# Designing a minibinder against a DUF1893 protein

The target was a DUF1893 domain-containing protein from Bacillota.

Target sequence: MNDIELARKVLKQEDLALVVVKNGEIVFKSKDKGIKPMYILATEVKELSKGGSLADRVIGKGAALLCRYIGIEEVYTELISEGGINTLEKYKIPYIMEKSCPYIKNRDKTGYCPIEKLSLDIDNPEILLDKIKEFFKSVEK

Starting binder: QNKAEIRTELLPELVRVLVEVREGKISRKEGIKQLRNILRRLKEVDDGSPTINEVMRFIEEKIKELQ

Computed backbone of the complex, before any changes:
Amino acid sequence: MNDIELARKVLKQEDLALVVVKNGEIVFKSKDKGIKPMYILATEVKELSKGGSLADRVIGKGAALLCRYIGIEEVYTELISEGGINTLEKYKIPYIMEKSCPYIKNRDKTGYCPIEKLSLDIDNPEILLDKIKEFFKSVEK
Amino acid sequence: QNKAEIRTELLPELVRVLVEVREGKISRKEGIKQLRNILRRLKEVDDGSPTINEVMRFIEEKIKELQ
């Protein structure tokens, strides 16, 4: 079983939101939805995840850009937005997807997921991380 | 005890400790204590994997940073 097959298997069997596998080892896993697991991966344990294979239930543009920033080498996803696809293809990151959508919707399905919208005009991952941090602080209030 | 299962349980714990120290939910001193505990437990299940060696070195560097 190669790394991406293991990542996909663990994602589904443990009902996780995000899994990273490197050289046959699970180096990250989370049940938490949204961008927060990817943010933690990029900010706390990027070094451990570089060169890894990533499985994520939902990938928008922001998550895809962070995959490039972390140095993920292959992606599996259950749902990916057009912005996510364009980003992975721009940076030549191989991916397998189950479904695609025009954009990732918010919880109420009334418009854009806030992170998807925030990411539309950002191509610098360090700026994106700063904006995500600001977003987290704004919702704490 | 399956070594791989034990290792996969330690990684979420490592991440939790790093986040809680950064957020100020636990002190740097408490963080170092918990990181040392994780490192000791990883050494007990270490089978010479290069990836596990990377994790152990990563933890050692984080302990140095917090001191």

All structures and binding outcomes described here were computed by a prediction model, not measured.

## The helix faces and the amino terminus

Step 1 made V55D and F58L in the binder's third helix, and predicted binding was greatly reduced. Val55 had rested against target Leu48, and Phe58 against target Val45, Glu47 and Leu48. The variant could not be placed reliably, plausibly because a carboxylate and a smaller side chain suited this largely nonpolar patch poorly.

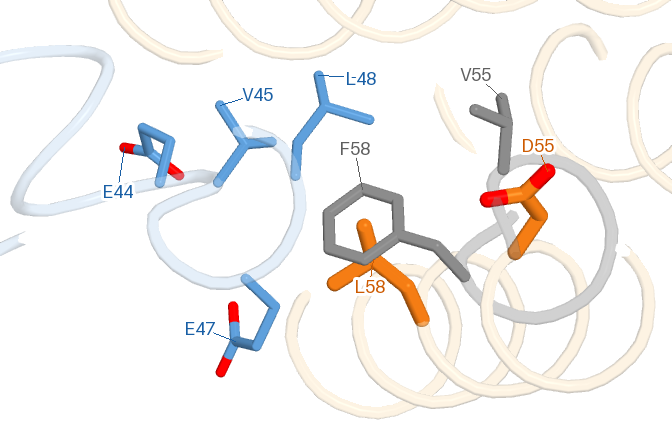
Binder edits F58L and V55D near target Glu44, Val45, Glu47 and Leu48, with old side chains gray, new ones orange and target residues blue. Here and below, any dashes link polar atoms that lie close in one sampled model; the discussion ignores those that don't recur across predictions.

Step 2 tried L14F and L18I in the first helix, leaving predicted binding essentially unchanged. Phe14 lay against target Val45 and Leu48, where leucine had only grazed Leu48, while Ile18 kept a slight touch on target Glu44 but lost Val45. Other contacts came and went, and the starting design remained the current lead.

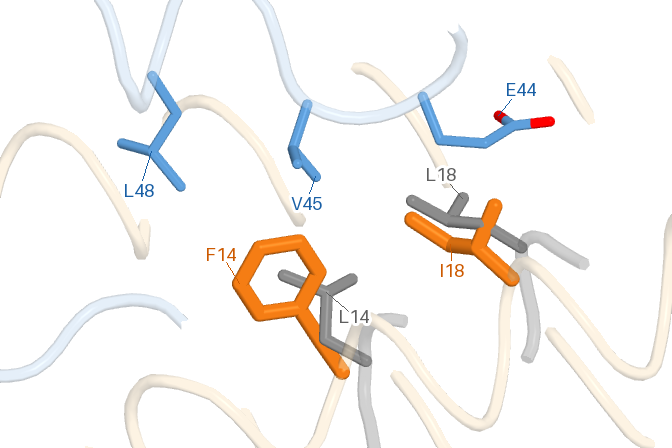
L14F and L18I beside target Glu44, Val45 and Leu48.

Step 3 introduced Q1M and A4K, which the calculation favored. Neither old residue had engaged the target steadily, nor did Met1, but Lys4 brushed target Gly24 and Glu25. A positive charge near that glutamate may have helped, although neither edit was tested alone. Both were carried forward in the current lead.

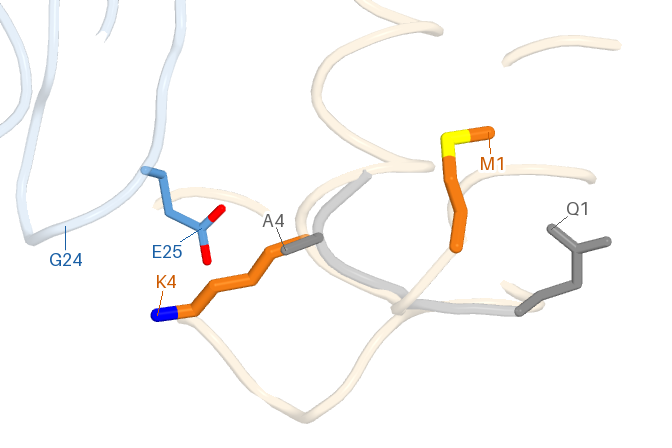
A4K and Q1M with target Gly24 and Glu25.

## The target's loop and neighboring helix

Step 4 paired N37D with T51V, and computed binding went down sharply. Binder Thr51 had hydrogen-bonded to target Asn23 and the backbone of target Lys22. Valine, similar in shape but lacking the hydroxyl, gave up those bonds while lying against both residues and target Glu25. Position 37, in the second helix, made no steady target contact either way, so the lost bonds and an indirect effect of the new charge were both possible causes.

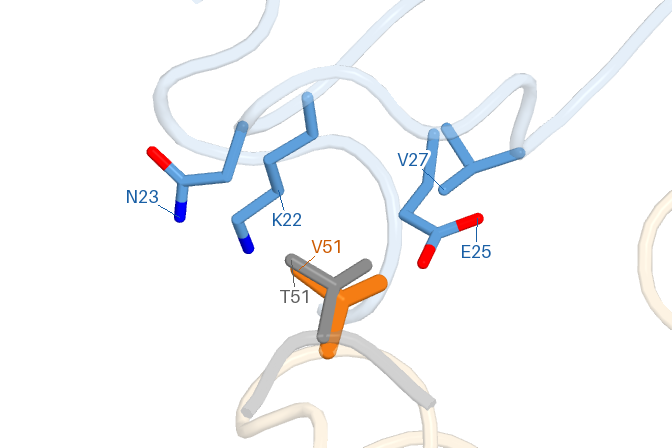
T51V among target Lys22, Asn23, Glu25 and Val27.

Step 5, K4Y with R22K, was far inferior by the score. Binder Tyr4 grazed target Gly24 and Glu25 as lysine had, and binder Lys22 preserved the arginine's salt bridge to target Glu44. The contacts did not explain the drop, though losing the charge at position 4 may have contributed.

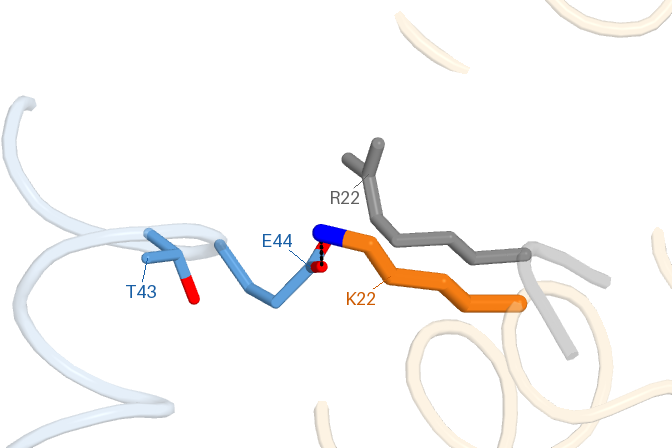
R22K beside target Thr43 and Glu44.

Step 6 combined L14Y, V15F, S49H and T51K, and was strongly disfavored by the calculation. Binder Leu14 had skimmed target Leu48, Val15 had met target Phe28, and Ser49 and Thr51 had hydrogen-bonded to the target's 22–25 stretch. All four replacements were larger, so crowding was conceivable, but no dependable binding arrangement emerged.

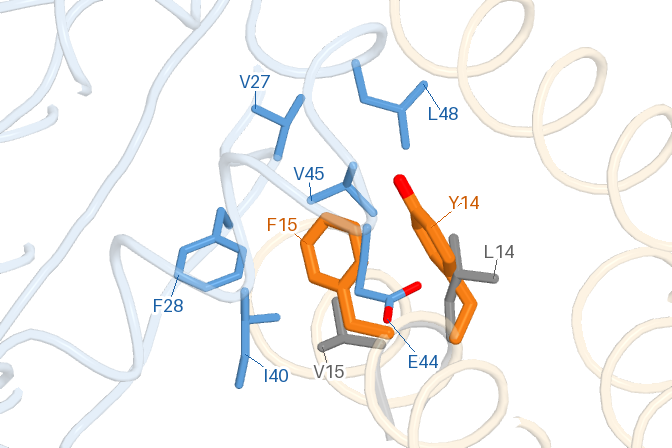
V15F and L14Y, with the variant laid onto the earlier design's pose, near target Val27, Phe28, Ile40, Glu44, Val45 and Leu48.

## The patch around target Val45 and Leu48

Step 7 made R7I, P12A, R22T and F58N, and predicted binding fell steeply. The binder shifted, and its arginine salt bridges to target Glu25 and Glu44 were gone, with Thr22 now meeting target Lys36 and Phe136. Ala12, like proline, only grazed target Lys29. Asn58 hydrogen-bonded to the target's Glu44 backbone instead of covering Val45 and Leu48, apparently too little to offset these losses.

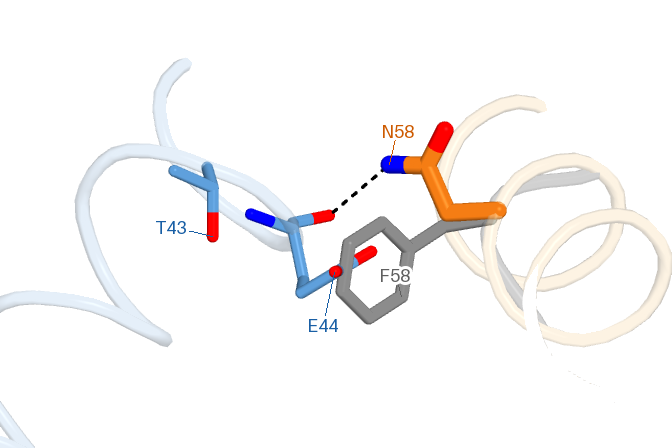
F58N near target Thr43 and Glu44, with the old binder laid onto the new pose.

In step 8, L11F and F58Y were expected to hurt considerably. Binder Phe11 spread from leucine's partner, target Val27, to Phe28, Val45 and Leu48 as well. Tyr58 hydrogen-bonded to the target's Glu44 backbone and met Glu47 and Leu48, but left Val45. Broader contact evidently did not guarantee a better fit.

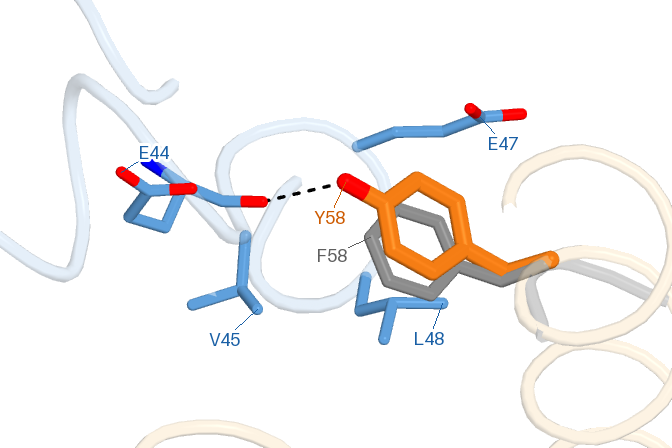
F58Y with target Glu44, Val45, Glu47 and Leu48.

Step 9 tested V15L and F58W, and computed binding dropped a long way. Binder Leu15 met target Ile40 instead of Phe28, while Trp58 kept phenylalanine's partners, target Val45 and Leu48. Either the lost Phe28 contact or the bulkier indole could have been responsible.

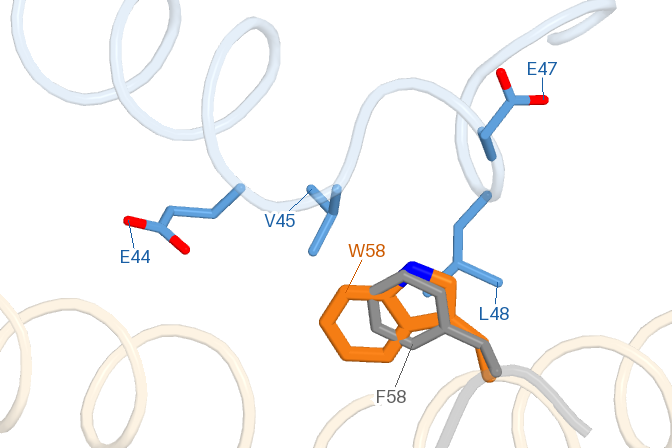
F58W with target Glu44, Val45, Glu47 and Leu48.

Step 10, L11E with L18F, was heavily disfavored by the calculation. Binder Leu11 had lain on target Val27, and Leu18 had lightly touched target Glu44 and Val45. The model found no trustworthy placement for the variant. Burying a carboxylate against valine would be costly, though the larger Phe18 might also have interfered.

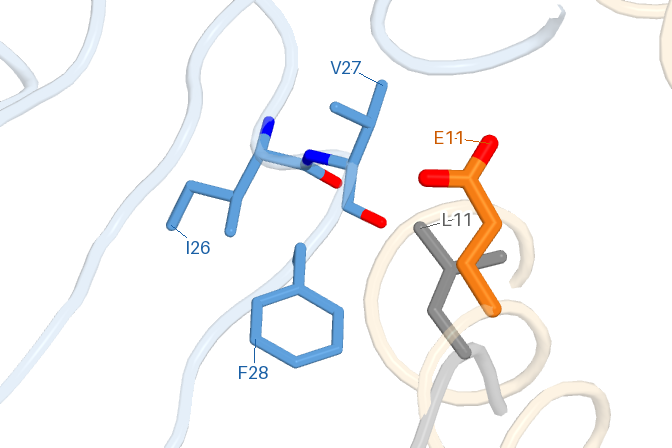
L11E near target Ile26, Val27 and Phe28.

Step 11 brought together K4P, R22K, E54G and F58W, and predicted binding was much reduced. The edits removed the binder's charge near target Glu25 and Glu54's salt bridge to target Lys22, and altered the partners of target Glu44, Val45 and Leu48. The complex could not be modelled with confidence. Proline and glycine also tend to destabilize helices, which may have compounded the losses.

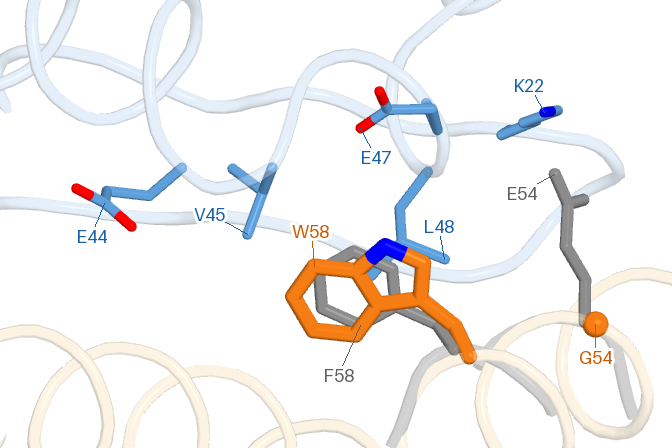
F58W and E54G near target Lys22, Glu44, Val45, Glu47 and Leu48.

With E9W and V55W in step 12, computed binding went far down. Binder Glu9 had formed a salt bridge with target Lys29, whereas Trp9 found no steady partner. Trp55 still met target Leu48, but binder Thr8 and Ser49 lost their contacts with target Ile26 and Glu25, perhaps because the large ring disturbed how the helices sat.

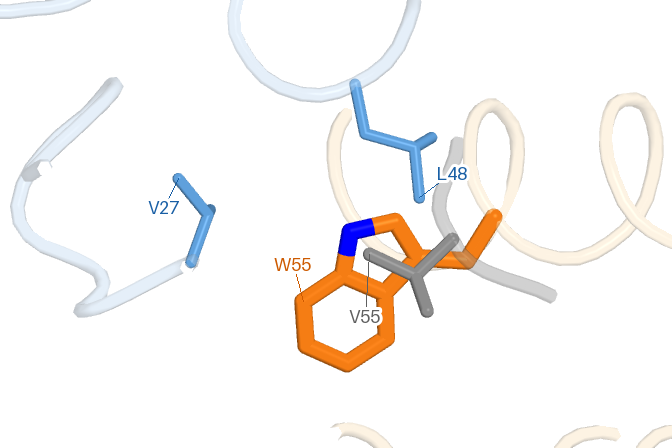
V55W beside target Val27 and Leu48.

Step 13 made F58Y and K62R, a pair far inferior by the score. Binder Tyr58 retained target Val45 and Leu48 and again bonded to the Glu44 backbone. Arg62 lost lysine's faint contact with target Glu44, and binder Ser49 lost its bond to target Glu25. A second decline with Tyr58 suggested that its hydroxyl was unwelcome, without proving it.

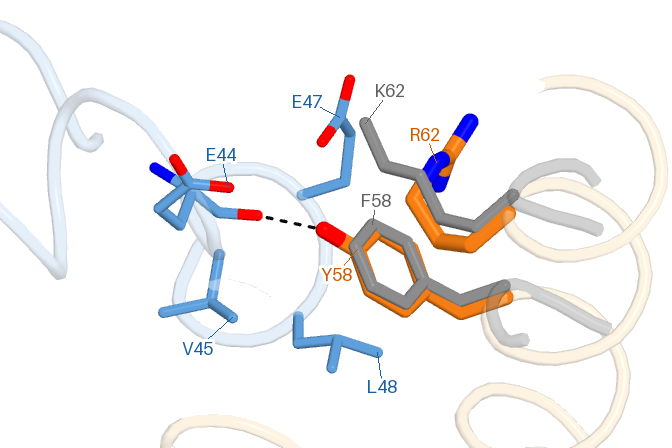
F58Y and K62R with target Glu44, Val45, Glu47 and Leu48.

## Along the target's strand

Step 14 tried P12N and L14I, and predicted binding was about unchanged. Binder Asn12 hydrogen-bonded to the backbone of target Lys29, a residue proline had only brushed, while Ile14 lost the slight contact with target Leu48. Both positions seemed tolerant, but the current lead stayed as it was.

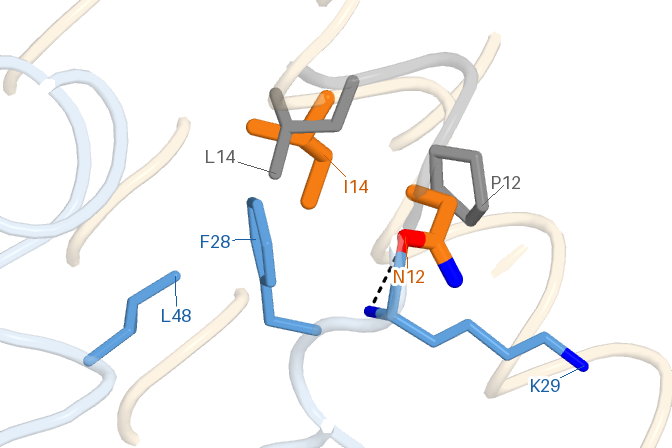
P12N and L14I near target Phe28, Lys29 and Leu48.

Step 15 paired R7E with F58L, and was expected to hurt badly. Reversing the charge at binder position 7 replaced a salt bridge to target Glu25 with a glancing approach between two acids. Leu58 still reached target Val45 and Leu48, but with a smaller side chain. Repulsion and poorer coverage were both plausible causes.

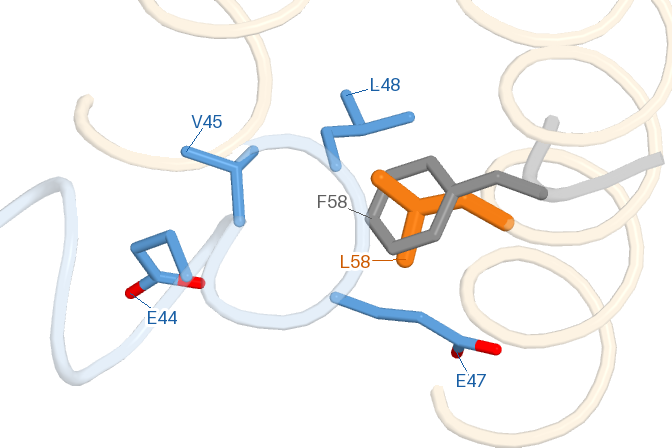
F58L with target Glu44, Val45, Glu47 and Leu48.

Step 16 made R7Y, L11I, P12E and L18I, and computed binding held roughly level. Binder Tyr7 traded the bridge to target Glu25 for a hydrogen bond to the target's Ile26 backbone, while binder Lys4 took up a bridge to Glu25. Ile11 spanned target Ile26, Val27 and Phe28, and Glu12 and Ile18 settled against target Lys29 and Glu44, respectively. Arg7 thus appeared replaceable in this setting. The edits were not kept.

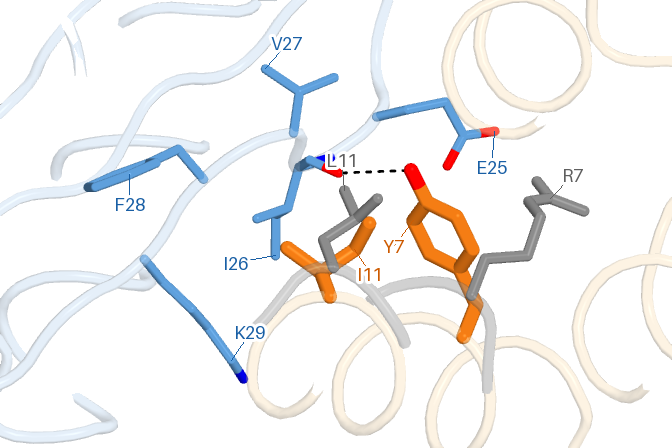
L11I and R7Y along target Glu25, Ile26, Val27, Phe28 and Lys29.

Step 17 combined L11Y, P12V, T51V and K64R, and predicted binding was greatly improved. Binder Tyr11 kept leucine's contact with target Val27 and added a hydrogen bond to target Glu25, a dual role suited to a ring bearing a hydroxyl. Val12 sat against target Lys29 more fully than proline had, and position 64 still made no steady contact. Binder Thr8 gained a bond to the target's Ile26 backbone, and Val15 reached target Val45.

Val51 gave up threonine's hydrogen bonds just as in step 4, so that loss was not prohibitive. The earlier decline may have come from N37D, or the accompanying edits may have compensated here. No single edit could be credited, and all four entered the current lead.

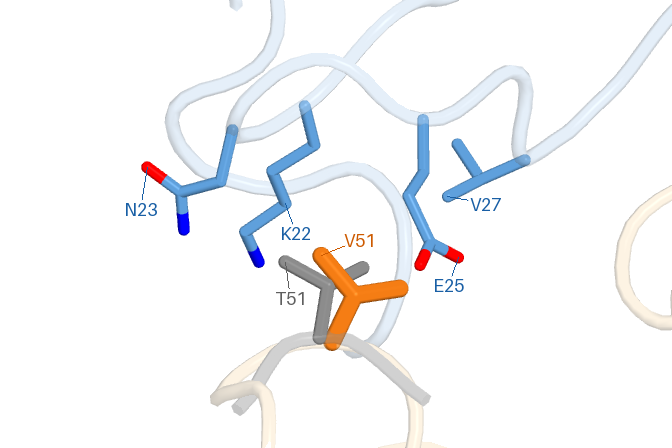
T51V among target Lys22, Asn23, Glu25 and Val27.

## What the predictions favor at this interface

The step 17 design was the best overall, with a confidently modelled interface and far better predicted binding than the start. It carried Q1M, A4K, L11Y, P12V, T51V and K64R.

Final binder: MNKKEIRTELYVELVRVLVEVREGKISRKEGIKQLRNILRRLKEVDDGSPVINEVMRFIEEKIRELQ

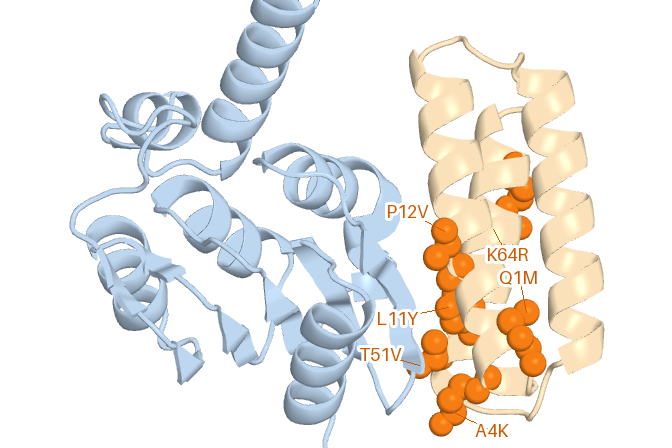
The whole final complex, with the target pale blue, the binder pale orange and side chains that differ from the start as orange spheres.

The predictions favored a nonpolar center of modest bulk: binder Val15 against target Phe28 and Val45, Val19 against Ile40, Val55 against Leu48, and Phe58 across Val45, Glu47 and Leu48. Along the target's strand and adjoining loop, they favored binder Tyr11 linking Val27 and Glu25, Thr8 at Ile26, and compact valines at positions 12 and 51.

Complementary charges ringed this center. Binder Lys4 and Arg7 faced target Glu25, binder Arg22 paired with target Glu44, and binder Glu9 and Glu54 paired with target Lys29 and Lys22, respectively. Binder positions 12, 14 and 18 allowed some variation.

Every variant that replaced binder Val15, Arg22, Val55 or Phe58 was disfavored, as were those placing an acid at 7 or 11. Because edits always came in groups, these are patterns rather than isolated effects, but the predictions favored keeping those four residues and avoiding acids or tryptophans in the nonpolar center.